An antibody Fv against a Chloroflexota thioredoxin-like domain

The starting design was an antibody Fv that sat across a helix of its target, a thioredoxin-like fold domain-containing protein from Chloroflexota, and reached into the loop beyond. All structures and binding effects here were computed rather than measured, and they may be mistaken.

Target sequence: MLPLRVYVSATCTVCKYTYELIERLRTIRPDYPVEVIDLDQDSSKRPAFVFGTPTYVVGETVIALGNPELSTLLAWLDHIARVSI

Starting Fv: VH: DVQLQESGPSLVKPSQTLSLTCSVTGDSDTYSSWSWIRKFPGNRLEYMGYVNYSGKTRYNPSLKSRISITRDTSKNQYYLDLNSVTTEDTATYYCANNPTGYWGQGTLVTVSA VL: DIVLTQSPATLSVTPGNSVSLSCRASQSVFMYLHWYQQKSHESPRLLIKFASSRESGIPSRFSGSGSGTDFTLSINSVETEDFGMYFCQQRSSFPYTFGGGTKLEIK

In silico complex, binder last:
């Protein structure tokens, strides 16, 4: 499975809710790899297609700008798990 | 709001299985998980494990050979089984909801011959 | 396992004064640090989640700060109802772990 990468920064006022979503996701789907990337700690990791935070990415596909509903995020991960090896 | 209450025996003999029930009332998030936590004499807390909404479990490695967490969703009840107990398992046992952070009132279980 | 070290073990304060409680993690827990209060004969009550987010219904005199390894719970103008035990919990890495607690007592 391609990991879910979530890009965050210190200037992102809503990223507190991002951490809550990630904690819930890790509890619900402990088998799905999730990677949090803090752009203030390592700006060299910013892909060209990430211009804001939070940004939720699988592979090179942006699946959310801002914080999605938990149900929407889970539906995306369920879909990705079905179509991947 | 979610309310949780632990129930079960207050005294268990060494080598037996400790079995507790968490009864849940009120509205809970569909994606909730249900945890067991225990507090030893001297105020040390230990996170024992959880079961999530899909039935998947995770157990503290210190307990994984002895612990089982199960559920009955039709009764809204969550169960803890702890096998082969010793006096070191004497503690107050709590169930808790994630994400609300609500805990039950706790139940003291003493393991004594 | 991630060890959380709370200090001081006991904190004596006169009501009306302010206090700070420390929680230090053996490795980074990022923002996944939560604070609980437990009064005598009560169940634990979540005060602060994700280091600094105060739970609904928690008085504004409670605040949390920090990230990574060093965290602080501050209580401005302590009231008599605030006395009891305070625990930090990390939920960054399983198994989740708790600190040893700080007892807040009347001076």

Binder residues are marked HC (heavy chain) or LC (light chain), and unmarked residues belong to the target. Numbering runs sequentially along each chain.

The light chain covered the early part of the helix. LC Met31, LC Tyr32 and LC Phe50 surrounded Tyr19, while LC His34 and LC Arg91 held Glu23. LC Lys49 paired with Glu20, and LC Ser52 hydrogen-bonded to Lys16. The heavy chain took the far end, where HC Asp29 and HC Pro99 met Arg24, and HC Tyr31 lay against Ile28, Leu70, Ser71 and Leu74. CDR-H2 hydrogen-bonded to the backbone of Thr27 and Ile28 and extended to Pro30 and Asp31.

The variant with HC N98Q and LC Y96L showed greatly reduced predicted binding compared with the starting design. HC Asn98 had only grazed Glu23 and Thr27, and LC Tyr96 had grazed Thr27. The variant could not be placed reliably on the target, and such marginal contacts do not explain so large a loss.

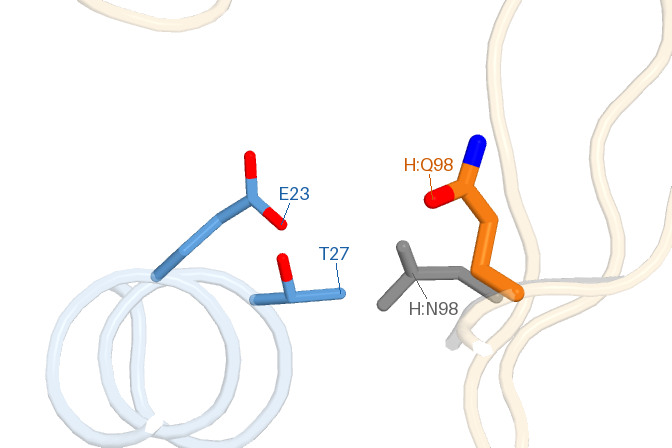
HC N98Q near Glu23 and Thr27, overlaid on the earlier design's pose, with the old side chain gray, the new one orange and target residues blue. In every panel, a dashed line is a polar contact in that particular model; only those that persist from model to model count as bonds in the text.

The binder bearing HC P99D and LC Y32F was predicted to engage the target far more tightly than the starting design, and became the running best. HC Asp99 kept the proline's contact with Arg24 and added a salt bridge. LC Phe32 still touched Tyr19 and Glu23 but also reached Ile22 and Val36, suggesting that a ring without a hydroxyl suited this greasy patch. Elsewhere, LC Phe30 met Val36 and the HC Tyr31 backbone hydrogen-bonded to Arg24. Either substitution could have driven the gain.

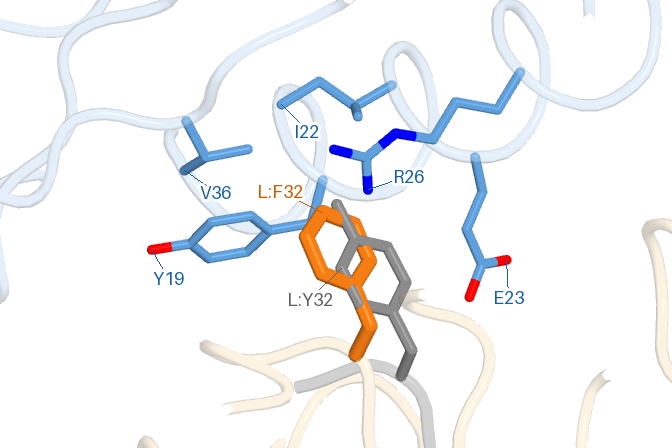
LC Y32F with Tyr19, Ile22, Glu23, Arg26 and Val36.

What LC F32E and LC S92M did, basically, was cut predicted binding sharply, leaving no trustworthy pose. The glutamate put a negative charge where the ring had lain among hydrophobic side chains and next to Glu23, probably a poor fit on both grounds. LC Ser92 had bonded to Arg26 through its backbone, and the methionine's share in the loss was unclear.

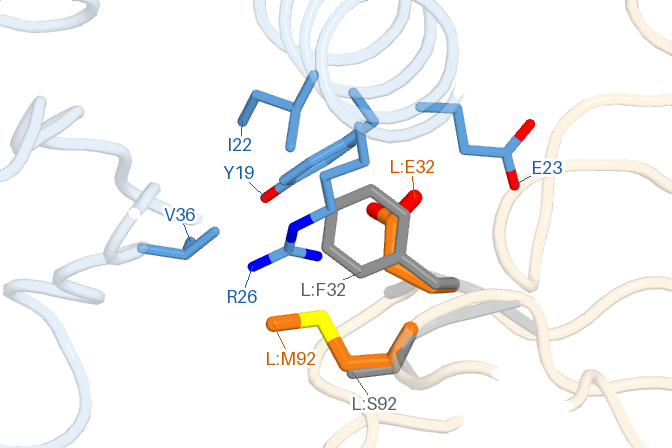
LC F32E and LC S92M, overlaid on the earlier pose, with Tyr19, Ile22, Glu23, Arg26 and Val36.

The HC N52Y, LC Y96L variant showed much weaker modelled binding. HC Asn52 had hydrogen-bonded to the backbone of Thr27 and Ile28, whereas the tyrosine merely leaned on Ile28. LC Leu96 gave up a faint touch on Thr27. The bonds from HC Tyr31 to Arg24 and from LC His34 to Glu23 also disappeared, so the disturbance seemed to spread across both chains.

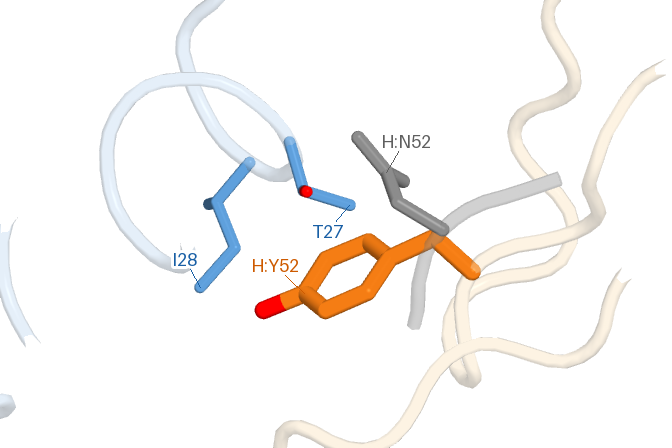
HC N52Y beside Thr27 and Ile28.

With HC N52Q and HC D99Y, the binder was expected to engage the target about as tightly as the running best, which was retained. HC Gln52 also touched Ile28 without the asparagine's backbone bonds, and HC Tyr31 again lost its bond to Arg24. HC Tyr99 traded the salt bridge for contact with both Arg24 and Thr27. That extra surface may have compensated; in any case, the lost polar contacts were not indispensable.

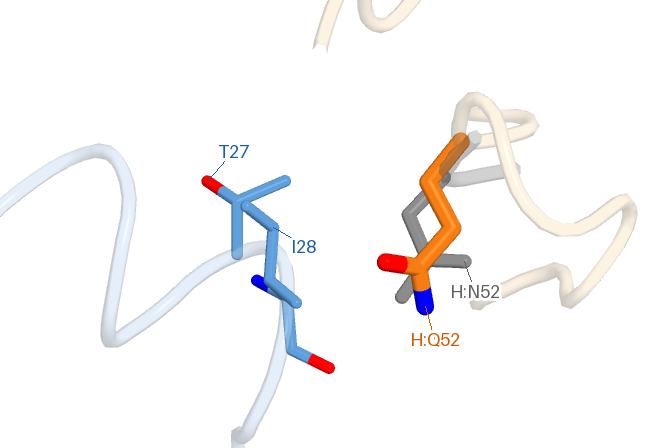
HC N52Q beside Thr27 and Ile28.

What LC M31I and LC R91Y did was lower predicted binding drastically, to the point that the complex could not be modelled with confidence. LC Met31 had rested on Tyr19, and LC Arg91 had formed a salt bridge with Glu23. Tyrosine cannot balance that carboxylate's charge, a plausible cause, although the branched isoleucine may also have fitted badly.

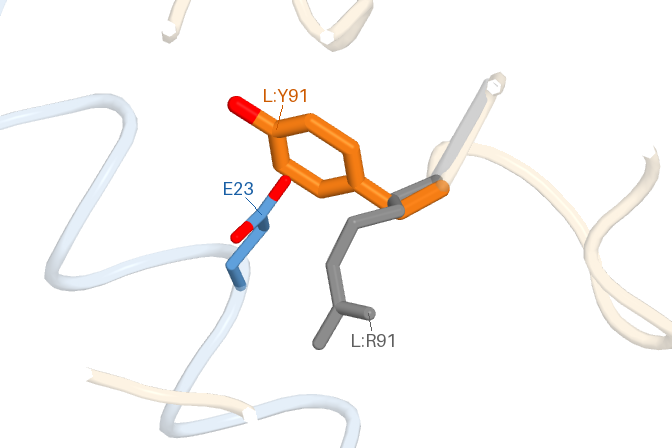
LC R91Y near Glu23, overlaid on the earlier pose.

The variant carrying HC S33V and LC S92N showed improved predicted binding and became the running best. HC Ser33 had scarcely reached Thr27, while valine sat properly against it, offering a nonpolar partner for the threonine's methyl group. LC Asn92 only brushed Arg26, without the earlier backbone bond, and the bond from HC Tyr31 to Arg24 went too. Better packing is the likelier explanation, though the valine was not tested alone.

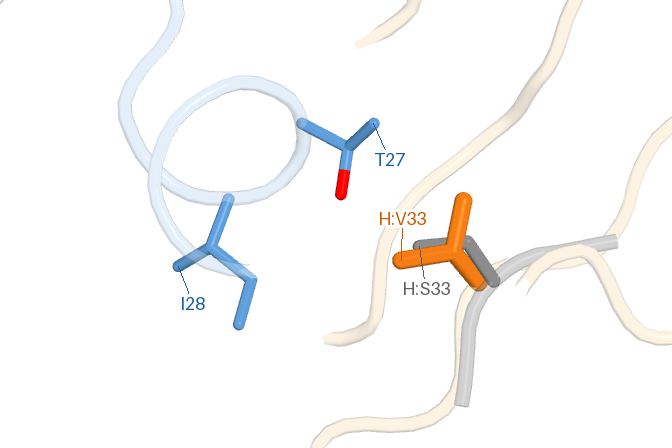
HC S33V with Thr27 and Ile28.

The binder bearing LC F30Q and LC S52D was computed to hold the target more tightly than the running best, and replaced it. LC Phe30 by then only skimmed Val36; the glutamine lay against that strand residue and hydrogen-bonded to its backbone. LC Ser52 no longer had a persistent partner, and the aspartate formed a salt bridge with Lys16. Both apparently turned underused edge positions into specific polar contacts.

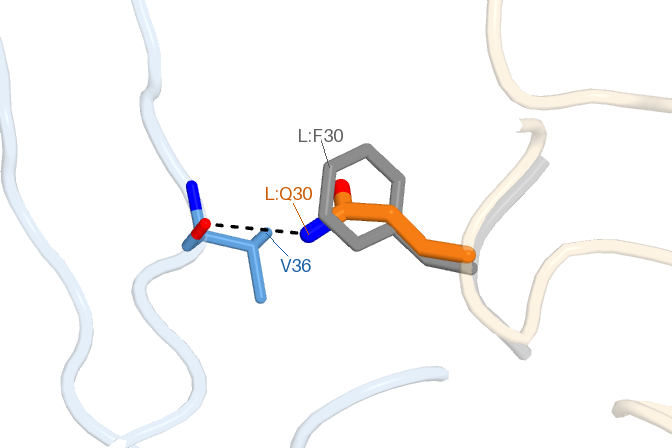
LC F30Q beside Val36.

What LC F32H and LC H34N did was weaken predicted binding severely. LC His32 stayed against Tyr19, Ile22 and Glu23 and gained hydrogen bonds to Glu23 and Arg26, but lost Val36. The shorter LC Asn34 dropped the histidine's bond to Glu23, and the LC Arg91 salt bridge vanished as well. The new bonds seemingly could not make up for disrupting the arrangement around Glu23.

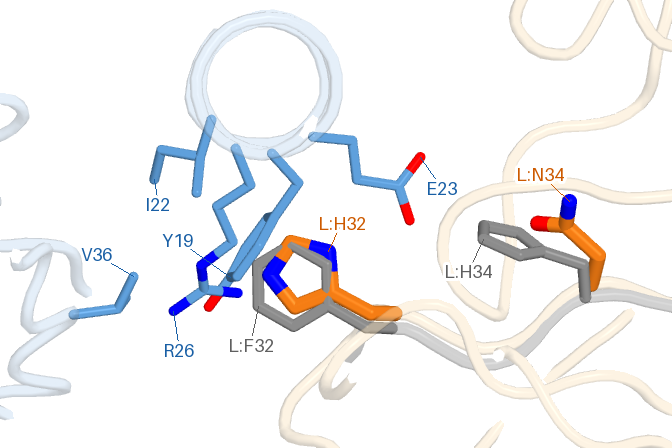
LC F32H and LC H34N with Tyr19, Ile22, Glu23, Arg26 and Val36.

The LC S53R, LC Y96G variant showed essentially unchanged predicted binding and was not carried forward. LC Ser53 had just grazed Lys16, whereas the arginine reached Tyr17 and paired with Glu20. Glycine removed the contact that LC Tyr96 now made with Thr27. A gain and a loss may have cancelled, or neither mattered much.

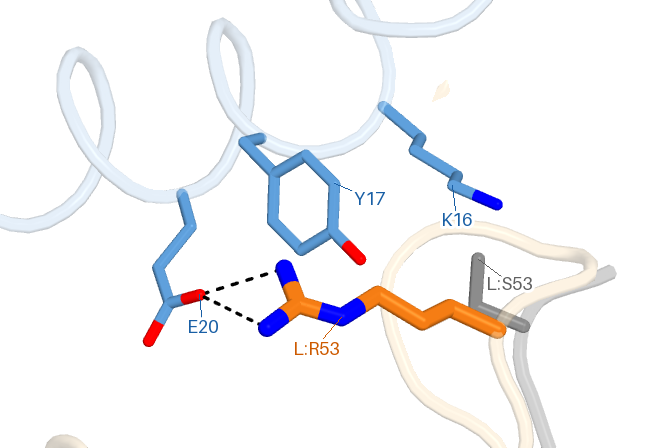
LC S53R with Lys16, Tyr17 and Glu20.

The binder bearing HC D29E and HC Y50S was predicted to engage the target less tightly than the running best. HC Glu29 preserved the salt bridge to Arg24. HC Tyr50, however, had both covered Thr27 and hydrogen-bonded to its backbone, and the small serine did neither. HC Asn52 lost its own bond to Thr27, and like charges drew together, HC Lys56 near Arg29 and HC Asp99 near Glu23. The missing ring seemed the more probable cause.

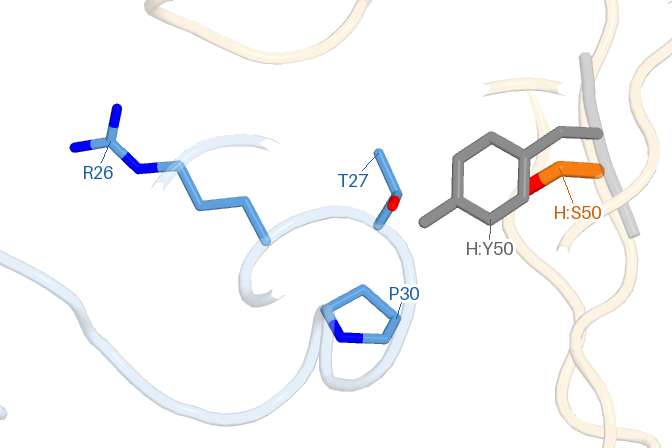
HC Y50S with Arg26, Thr27 and Pro30.

What HC Y31L and HC N98R did was reduce modelled binding. HC Tyr31 had spanned the largely hydrophobic patch of Ile28, Leu70, Ser71 and Leu74, while leucine made only glancing contact with Arg24, Ile28, Leu70 and Leu74. HC Arg98 lay against Thr27 and hydrogen-bonded to it, more than the asparagine had managed. That apparently did not repay the loss of the broad aromatic surface.

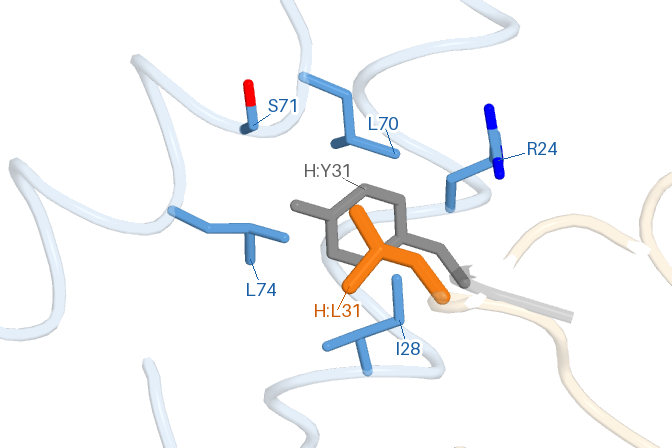
HC Y31L with Arg24, Ile28, Leu70, Ser71 and Leu74.

The variant with LC R91K and LC S93N showed about the same predicted binding, so the running best stood. Lysine reproduced the arginine's packing and salt bridge with Glu23, and neither residue at LC position 93 made lasting contact. Taken with the earlier tyrosine, this suggested that LC position 91 needed a positive charge more than arginine in particular.

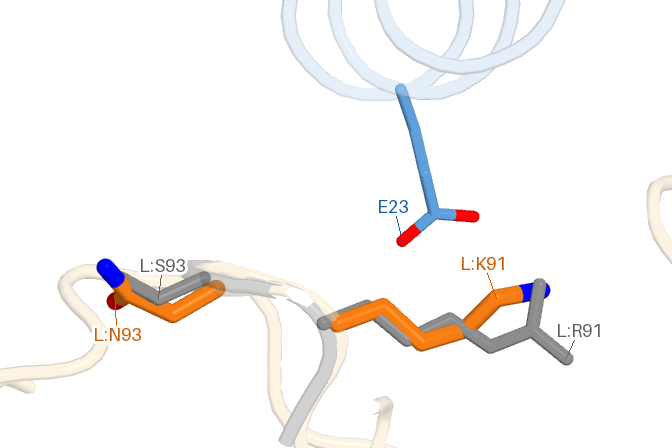
LC R91K and LC S93N, shown with Glu23.

Bearing LC F32K and LC D52Q, the binder was expected to engage the target far less tightly than the running best, and no dependable pose emerged. Lysine replaced the ring lying against Tyr19, Ile22, Glu23 and Val36, while glutamine removed the charge that paired with Lys16. Variants with either charge at LC position 32 had now fared badly, consistent with a preference for a nonpolar side chain despite the nearby Glu23.

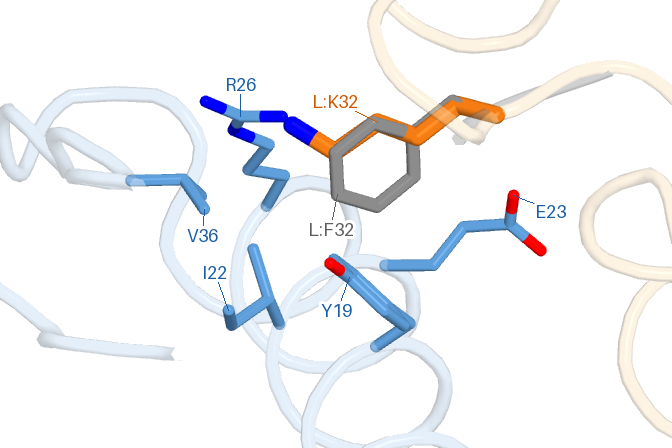
LC F32K, overlaid on the earlier pose, with Tyr19, Ile22, Glu23, Arg26 and Val36.

What HC Y50R and LC Y96P did was reduce predicted binding steeply. HC Arg50 still touched Thr27 but lacked the tyrosine's hydrogen bond to its backbone, and LC Pro96 lost contact with Thr27 altogether. Both rings at this residue were thus gone. Since a variant with glycine at LC position 96 had held level, proline may also have strained CDR-L3.

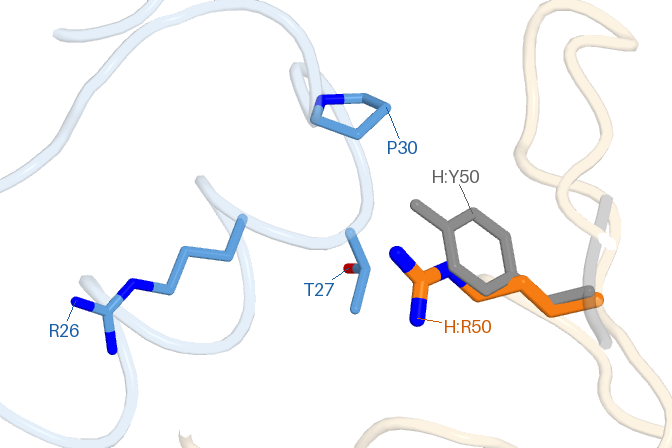
HC Y50R with Arg26, Thr27 and Pro30.

The LC F32Q, LC F50I variant showed reduced computed binding. LC Gln32 kept Tyr19 and Glu23 and bonded to the Tyr19 backbone, but let go of Ile22 and Val36. LC Ile50 retained Tyr19 and Glu20 without the phenylalanine's reach to Glu23. Although LC Lys49 gained contact with Glu20, LC Gln30 lost its packing against Val36 and LC Arg91 its salt bridge. The rings may therefore have helped to position their neighbours as well as cover the helix.

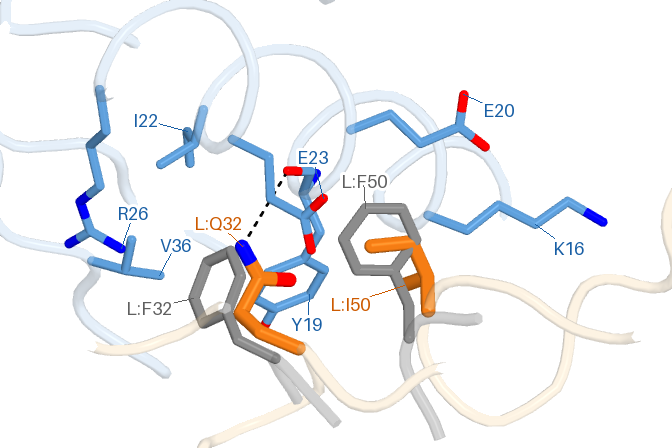
LC F32Q and LC F50I with Lys16, Tyr19, Glu20, Ile22, Glu23, Arg26 and Val36.

The binder bearing HC Y50Q and LC N92I was predicted to engage the target much less tightly than the running best. HC Gln50 kept the bond to the Thr27 backbone but not the packing, while LC Ile92 brushed Arg26 as lightly as the asparagine had. HC Asn52 lost its bond to Thr27, and contacts from HC Lys56 to Pro30 and LC Gln30 to Val36 fell away. Arginine had supplied only packing at HC position 50 and glutamine only the bond, so tyrosine was probably favored for providing both.

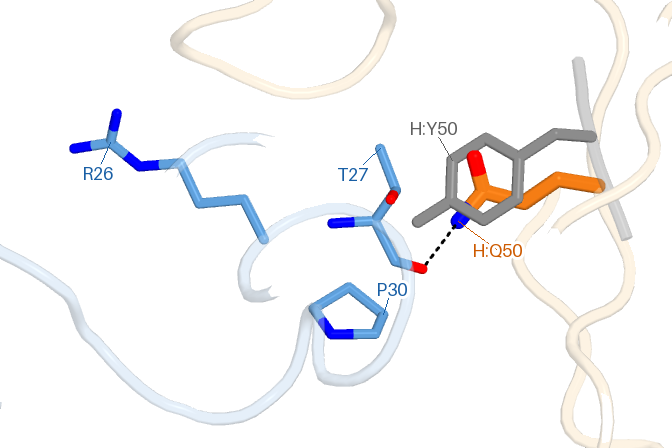
HC Y50Q with Arg26, Thr27 and Pro30.

The best design overall carried HC S33V and P99D with LC F30Q, Y32F, S52D and S92N. It was predicted to bind far better than the start, with a confidently modelled interface.

Final Fv: VH: DVQLQESGPSLVKPSQTLSLTCSVTGDSDTYSVWSWIRKFPGNRLEYMGYVNYSGKTRYNPSLKSRISITRDTSKNQYYLDLNSVTTEDTATYYCANNDTGYWGQGTLVTVSA VL: DIVLTQSPATLSVTPGNSVSLSCRASQSVQMFLHWYQQKSHESPRLLIKFADSRESGIPSRFSGSGSGTDFTLSINSVETEDFGMYFCQQRNSFPYTFGGGTKLEIK

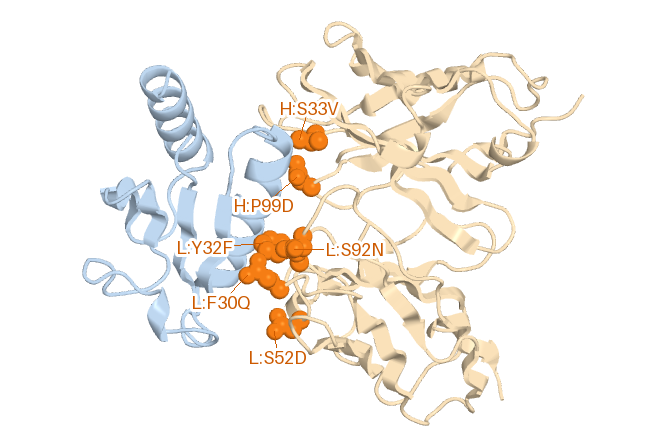
The whole final complex, with the target pale blue, the binder pale orange and side chains that differ from the start as orange spheres.

Because substitutions came in pairs, the preferences at single positions remain inferences. The predictions favor aromatic cover along the helix: phenylalanines at LC positions 32 and 50 around Tyr19, tyrosine at HC position 31 over Ile28, Leu70 and Leu74, and tyrosine at HC position 50 against Thr27, with a small hydrophobic residue such as HC Val33 alongside. Around these they favor matched polar partners: arginine or lysine at LC position 91 together with LC His34 for Glu23, acids at HC positions 29 and 99 for Arg24, LC Asp52 for Lys16, and LC Gln30 for the Val36 backbone. HC position 99 was more permissive, since a variant with tyrosine there held level. The predictions argue against charged or polar replacements for LC Phe32, leaving Glu23 without a positive partner, putting leucine or proline at LC position 96, and giving up the rings of HC Tyr31 or HC Tyr50, even when a new hydrogen bond appears in exchange.